# Reading the interface between a minibinder and DnaK

Target, from the bacterial chaperone DnaK: MGKVIGIDLGTTNSCVSIMEGGEPKVIPNAEGTRTTPSMVAFNDEGERLVGQVAKRQAVTNPLRTIYSIKRLVGQEYKSAKQSIRKRWCLMKFLKGNQNLSYVKVDNKNYSPQEISASILQKMKQTAEEYLGESVKEAVITVPAYFSVSQRQATKDAGKIAGLEVLRIINEPTAPFNGLWFGKKT

Starting binder, 89 residues: DEDDEEREEEALEELLILMRTMKIKFAFRALQNGDDEPSEEDIEEEMKKNREAMRKFFKEHGAKKLREAFRKKLEEDPDEFAFFRALMQ

The two are predicted to dock like this:
């Protein structure tokens, strides 16, 4: 049984960790940073770019750069449209089957799970390069308010990326007021 | 002053990494226990382990400045840092 990785698949940044000696170790990516932008892009040659390289082309190639895909994952088109309007975003998305959202790049439509899978594959690769061995199993954290559809879409993205998502774990919701920051604002 | 600003940015990044690390640790503990979320006991235990180190860290870097920088991050990425809002009140 291989190592299980923990993935924080964030709206704007993602990171991957393993447990070493009872403590989590955040694994730096190939660029030497401990977080990876949750961005996927396609260059003029049709190559798929993930992370920092995708972020770097966002200004010059915004229609082929996908940002904040987590806002679409497992969401109905109407809900996703409202979420996108509240934040600056240039990606084009469509109403798909069962009122789900899709992202259009050039003449192809991509499901949010496919785009999320690109990010998860980058996290898997980051862990494999660090460990020197294949990684097949992960746990993924999500907000406690994620719906069944959003959780299933996250598991589906993991499967596309070649990971078995052993469990979707809620982020903590209990209040932990005061101790680290001292005084209230 | 560029040095002070750079030092503060580095402190914020270390704080954010610590928070993400704690989130992942909680997830592994929940998996180990067969739960869908971390227990209050596991969270409290981890907070206690880090309390003295975090008090020293905030004293060294100015807790007020770090809270303000973190609040700016919350405004930029509310969904990303929702859990961390609970840690700050």
């Amino acid at each position: 049984m291989g190592k299980v990785i923990g993935i924080d698949l964030g709206t704007t940044n993602s990171c991957v960790s393993i447990m070493e000696g009872g403590e989590p170790k955040v694994i730096p990516n190939a660029e030497g940073t401990r977080t990876t932008p949750s961005m996927v892009a396609f260059n003029d040659e049709g190559e798929r770019l993930v992370g920092q390289v995708a972020k770097r082309q966002a200004v010059t190639n915004p229609l082929r750069t996908i940002y904040s895909i987590k806002r679409l994952v497992g969401q109905e088109y109407k809900s996703a449209k409202q979420s996108i309007r509240k934040r600056w975003c240039l990606m084009k998305f469509l109403k798909g089957n069962q009122n789900l959202s899709y992202v259009k790049v050039d003449n192809k439509n991509y499901s949010p799970q496919e785009i999320s899978a690109s990010i998860l594959q980058k996290m898997k690769q980051t862990a494999e390069e660090y460990l020197g061995e294949s990684v097949k199993e992960a746990v993924i954290t999500v907000p406690a308010y994620f719906s069944v559809s959003q959780r299933q879409a996250t598991k589906d993205a993991g499967k596309i990326a070649g990971l078995e998502v052993l469990r979707i774990i809620n982020e903590p919701t209990a209040p932990f007021n005061g101790l680290w920051f001292g005084k209230k604002t | 002053d560029e040095d002070d600003e750079e030092r503060e940015e580095e402190a914020l990044e270390e704080l954010l990494i610590l928070m993400r690390t704690m989130k992942i640790k909680f997830a592994f503990r929940a998996l180990q226990n067969g739960d869908d979320e971390p227990s209050e006991e596991d969270i409290e235990e981890e907070m206690k382990k880090n309390r003295e180190a975090m008090r020293k860290f905030f004293k060294e870097h100015g807790a007020k400045k770090l809270r303000e920088a973190f609040r700016k991050k919350l405004e930029e990425d509310p969904d990303e840092f929702a859990f961390f809002r609970a840690l700050m009140q």

The site combines a largely nonpolar strand surface (target G6, V139, I169), neighbouring loops (target T12, P172) and charged groups (target D8, R34, E171). All structures and binding changes here are computed by a model, and none is measured. The incumbent is the best design so far, and every change is made in the binder.

## Mutant 1

Q: What does T21->W/M22->L do in helix 1?

A: Predicted binding is greatly reduced, and the starting design stays. T21 rested on target P24 and M22 on target W180, but the mutant cannot be placed reliably. Tryptophan may be too bulky, though neither change is tested alone.

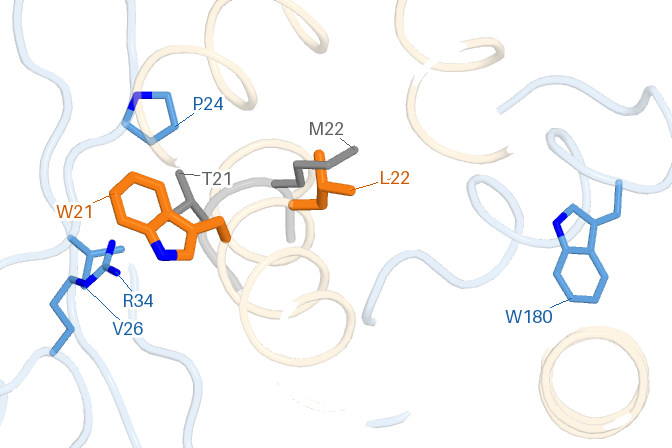
T21->W/M22->L near target P24, V26, R34 and W180, with old side chains gray, new ones orange and target residues blue. Only one of the repeated predictions is pictured each time, with dashes for its possible hydrogen bonds; some don't hold up in repeat predictions, and the text doesn't count them.

## Mutant 2

Q: How does G34->W/D35->A fare in the loop after helix 1?

A: The modelled interaction gets stronger, and both changes are kept. W34, like the glycine, only grazes target R167, while A35 gains a backbone hydrogen bond to it. The pose shifts: binder A27 reaches target V139, and binder L18 and M19 leave target W180. The gain may reflect this reseating.

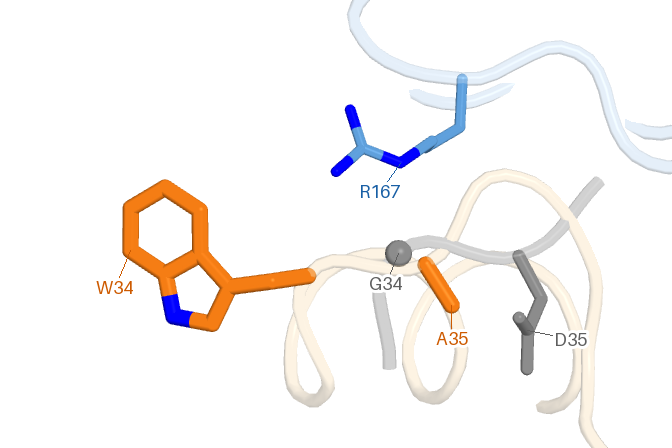
G34->W/D35->A beside target R167.

## Mutant 3

Q: What follows from R20->K/R67->Q/F81->M/R85->M?

A: Predicted binding is improved, making this the incumbent. In helix 1, K20 retains arginine's contacts with target D8 (a salt bridge) and C15, adding contact with target T35 and a hydrogen bond to the target N13 backbone. The slimmer cation plausibly fits better. The other changed positions make no lasting contact, but may contribute indirectly.

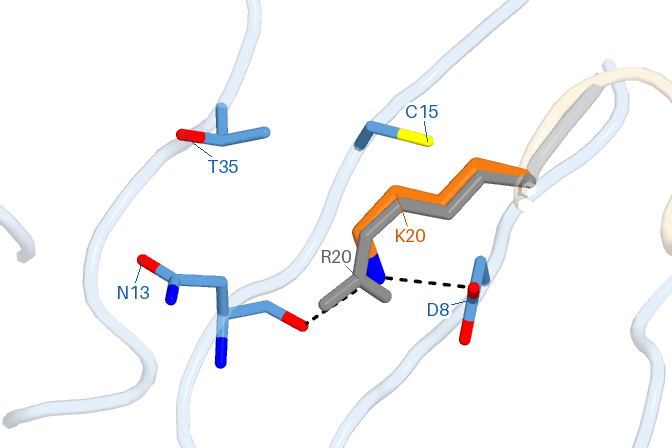
R20->K with target D8, N13, C15 and T35.

## Mutant 4

Q: What about A35->Q/E44->T/D77->N/F83->V?

A: Predicted binding falls sharply, with no trustworthy pose, so the changes are dropped. In the incumbent, loop residues A35 and D77 hydrogen-bond to target R167 and T12 respectively, F83 in helix 4 meets target P172, and E44 has no regular partner. Disturbing several supports together may be the cause.

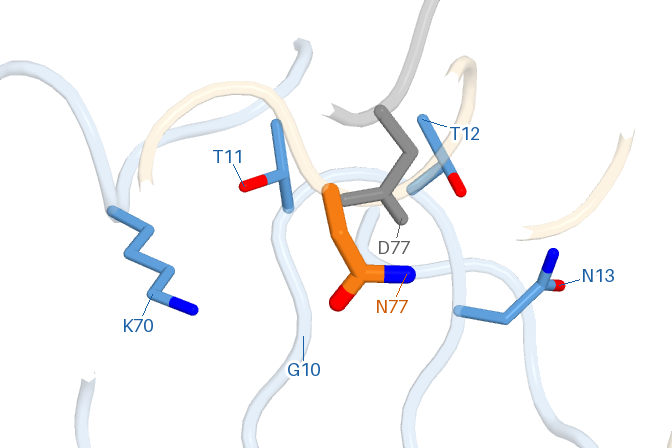
D77->N, overlaid on the earlier pose, near target T11, T12, N13 and K70.

## Mutant 5

Q: How does I17->V/E37->D/I43->L/K49->Y compare?

A: The incumbent holds, as predicted binding is reduced. The smaller V17 keeps target R34 but loses V26, perhaps thinning helix 1's packing. L43 still meets target P172, the acid at 37 remains marginal, and position 49 stays out of contact.

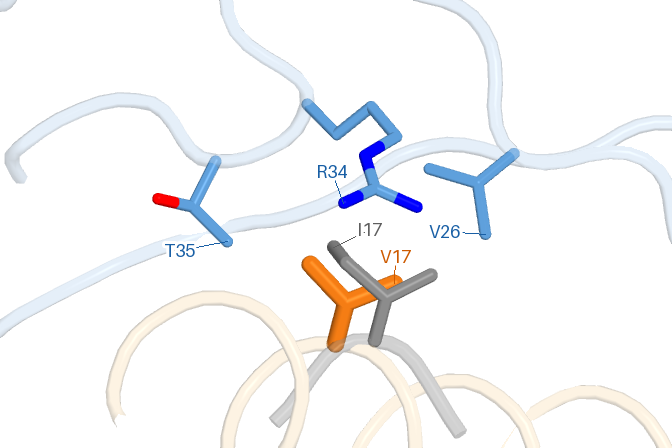
I17->V with target V26, R34 and T35.

## Mutant 6

Q: What is the effect of E14->Y/E37->S?

A: The modelled interaction gets weaker, and neither change is kept. Neutral tyrosine gives up E14's salt bridge from helix 1 to target R34. In the loop, S37 gains a hydrogen bond to target N170, apparently too little to compensate.

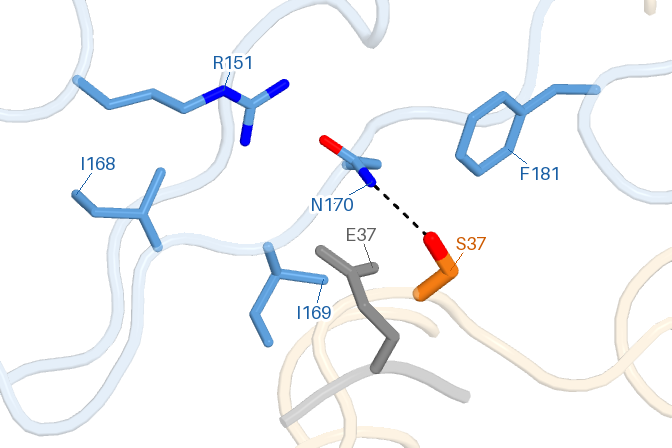
E37->S near target R151, I168, I169 and N170.

## Mutant 7

Q: Where does D36->E/P38->M/E40->W/I43->M lead?

A: It lowers predicted binding and is set aside. In helix 2, previously unengaged position 40 now touches target W180, F181, K183 and K184, while E36 forms a backbone hydrogen bond with target N170. However, M38 loses proline's contact with target I169, and M43 trades target P172 for W180. The old contacts may be worth more.

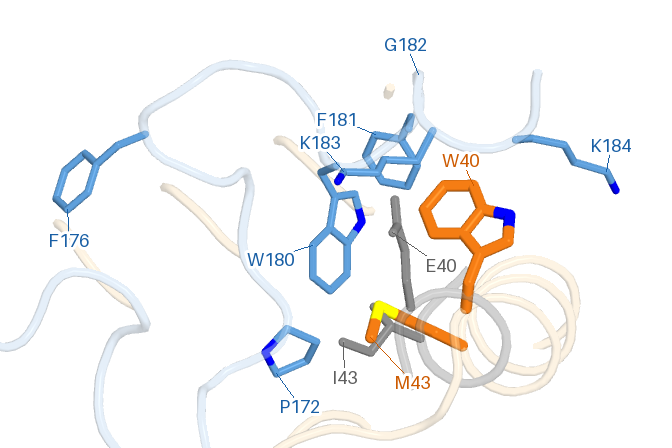
E40->W/I43->M near target P172, W180, F181, K183 and K184.

## Mutant 8

Q: What happens with L16->S/I24->L/A30->E/A35->F?

A: The modelled interaction gets much weaker, leaving the incumbent in place. L24 preserves contact with target G6, I7 and P24, and E30 adds a salt bridge to target R167. But F35 loses the backbone bond to R167, and binder A27 and F28 leave target V139, suggesting that larger side chains unseat helix 1. S16 forfeits only a glancing contact.

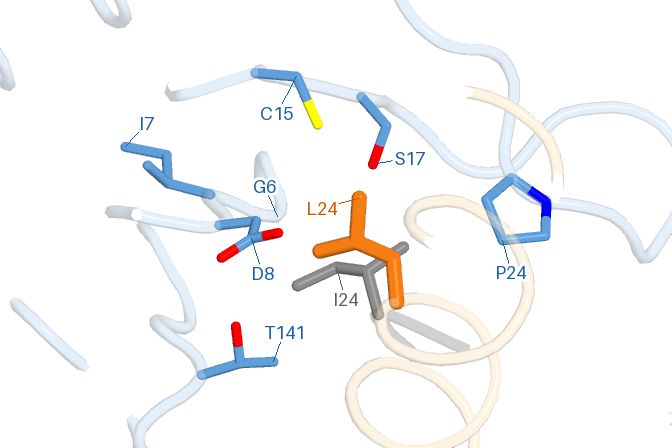
I24->L among target G6, I7, D8, S17 and P24.

## Mutant 9

Q: What does I17->V/D36->E do as a pair?

A: Predicted binding is reduced, so the pair is discarded. This time V17 keeps both target V26 and R34, and E36 gains a backbone hydrogen bond to target R167. These contacts do not explain the decline. Binder P38 and I43 leaving target I169 and P172, respectively, might.

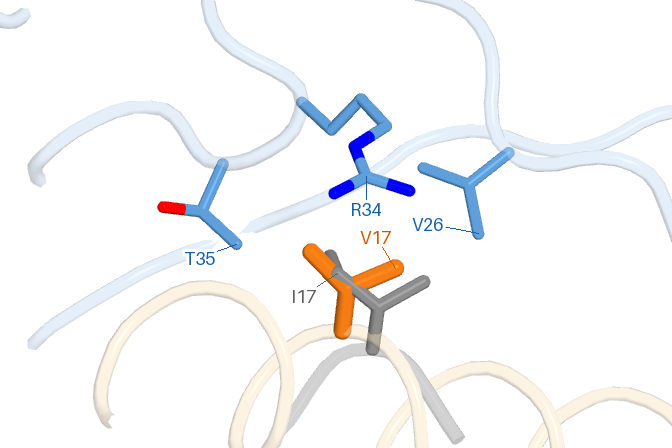
I17->V beside target V26, R34 and T35.

## Mutant 10

Q: How does I17->Y/K20->L/A27->M/D79->R perform?

A: Predicted binding drops steeply, and the incumbent stays. Nonpolar L20 cannot pair with target D8. In helix 4, D79 had a salt bridge to target K70 and a hydrogen bond to target Y145; R79 pairs with target E171 but faces K70's like charge. Y17 keeps its partners and M27 adds target G6 and T141, yet the pose shifts and binder K23 loses target E171. Poorer charge matching is a likely cause.

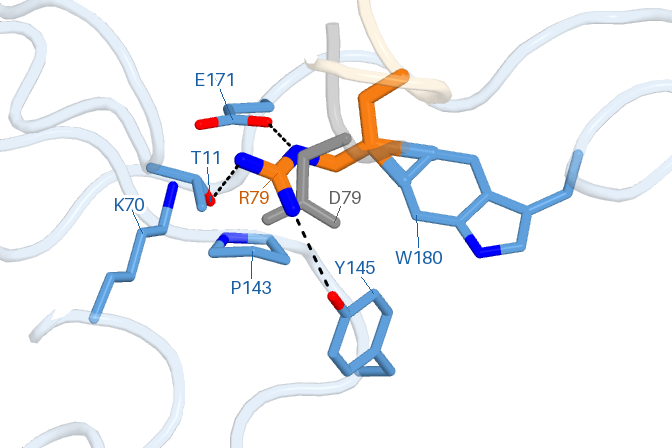
D79->R near target K70, P143, Y145 and E171.

## Mutant 11

Q: What comes of I43->E/K49->R in helix 2?

A: A large loss of predicted binding rules it out, and its placement is uncertain. K49 had no consistent partner, whereas I43 lay against target P172. A carboxylate probably suits that nonpolar ring poorly.

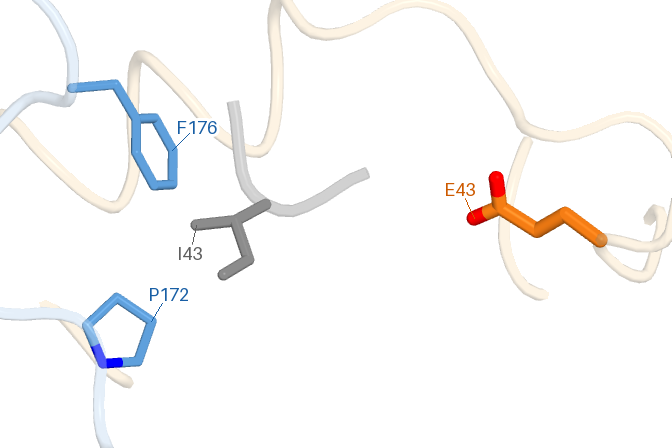
I43->E, overlaid on the earlier pose, near target P172 and F176.

## Mutant 12

Q: What does E14->D/E40->M change?

A: The modelled interaction gets weaker, so the incumbent remains. The shorter D14 still forms a salt bridge with target R34, and position 40 lacks a stable contact with either side chain. The contacts leave this result unexplained.

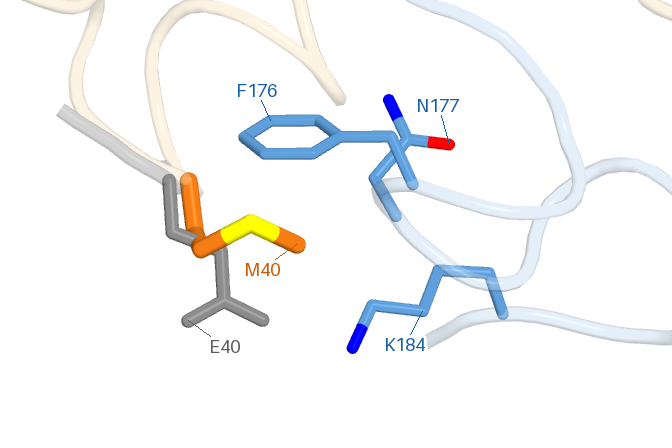
E40->M near target F176, N177 and K184.

## Mutant 13

Q: How does E13->A/K20->L/F28->I/E76->F turn out?

A: Predicted binding is much reduced, and nothing carries forward. Salt bridges disappear from positions 13 (to target R34), 20 (to target D8) and 76 (to target R85). In helix 1, F28 spanned target I5, G6, I18, M19, P24 and V139, while isoleucine reaches only G6 and M19. Lost charge pairing and lost coverage probably both matter.

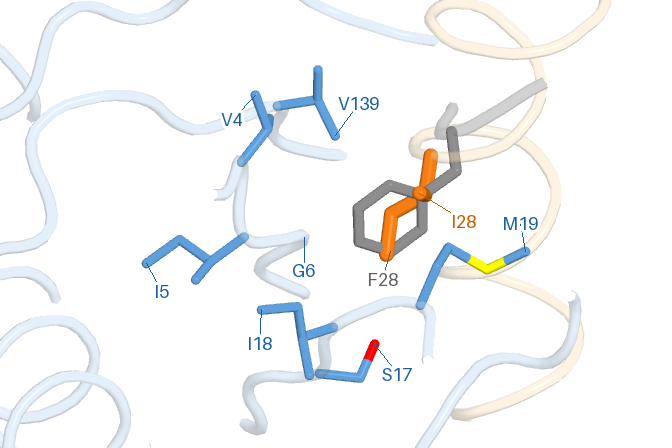
F28->I near target I5, G6, I18, M19 and V139.

## Mutant 14

Q: What results from the acid-to-amide changes D36->N/E44->Q?

A: The modelled interaction weakens, and the mutant is dropped. Loop residue D36 only brushed target R167, I168 and I169; N36 has no lasting contact, nor does position 44 before or after. Binder L31, P38 and I43 lose target R167, I169 and P172 respectively, hinting at an indirect effect through the loop.

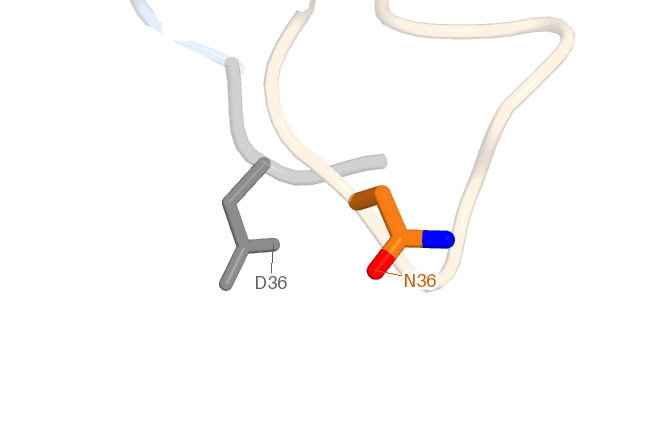
D36->N, with the old binder overlaid on the new pose and no target residue near enough to draw.

## Mutant 15

Q: What does K23->H/I43->K do?

A: Predicted binding is greatly reduced, and the incumbent stands. From helix 1, K23 formed salt bridges with target D8 and E171. Shorter, mostly neutral histidine hydrogen-bonds to D8 but makes neither bridge. K43 loses target P172, consistent with charge being unwelcome there.

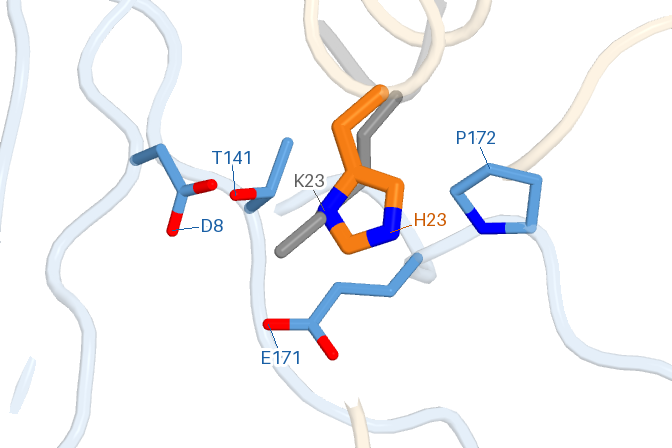
K23->H with target D8, T141, E171 and P172.

## What this target wants

The best design is mutant 3, with predicted binding far stronger than at the start and a confidently modelled interface. It carries G34->W/D35->A and R20->K/R67->Q/F81->M/R85->M.

Final binder: DEDDEEREEEALEELLILMKTMKIKFAFRALQNWADEPSEEDIEEEMKKNREAMRKFFKEHGAKKLQEAFRKKLEEDPDEMAFFMALMQ

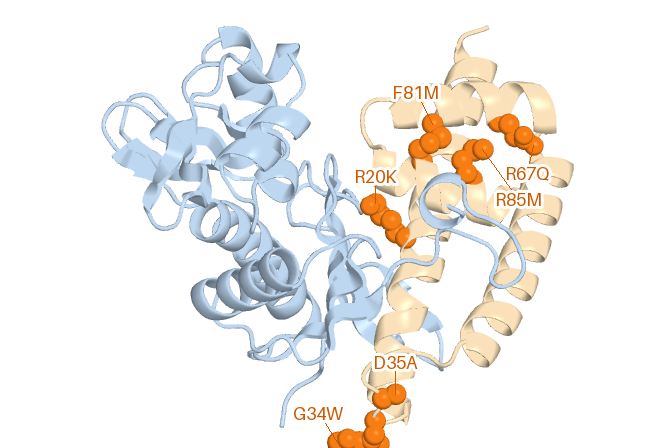
The final complex, with the target pale blue, the binder pale orange and side chains that differ from the start as orange spheres.

Because changes came in groups, each position's preference is an inference. The predictions favor a binder whose helix 1 lays nonpolar side chains on the target's strands: I24, small A27 and A30, broad aromatic F28, and L31. They favor lysines at binder 20 and 23 for target D8 and, from 23, E171, with glutamates at binder 13 and 14 facing target R34.

Further along, they favor a small residue at binder 35, its backbone bonded to target R167, P38 against target I169, and nonpolar I43 and F83 against target P172. Acids at binder 76, 77 and 79 suit target R85, T12 and K70 respectively.

The predictions argue against removing these charges, shrinking binder F28, enlarging binder A35 or putting a charge at binder 43. They also discourage trading this arrangement for new contacts around target W180.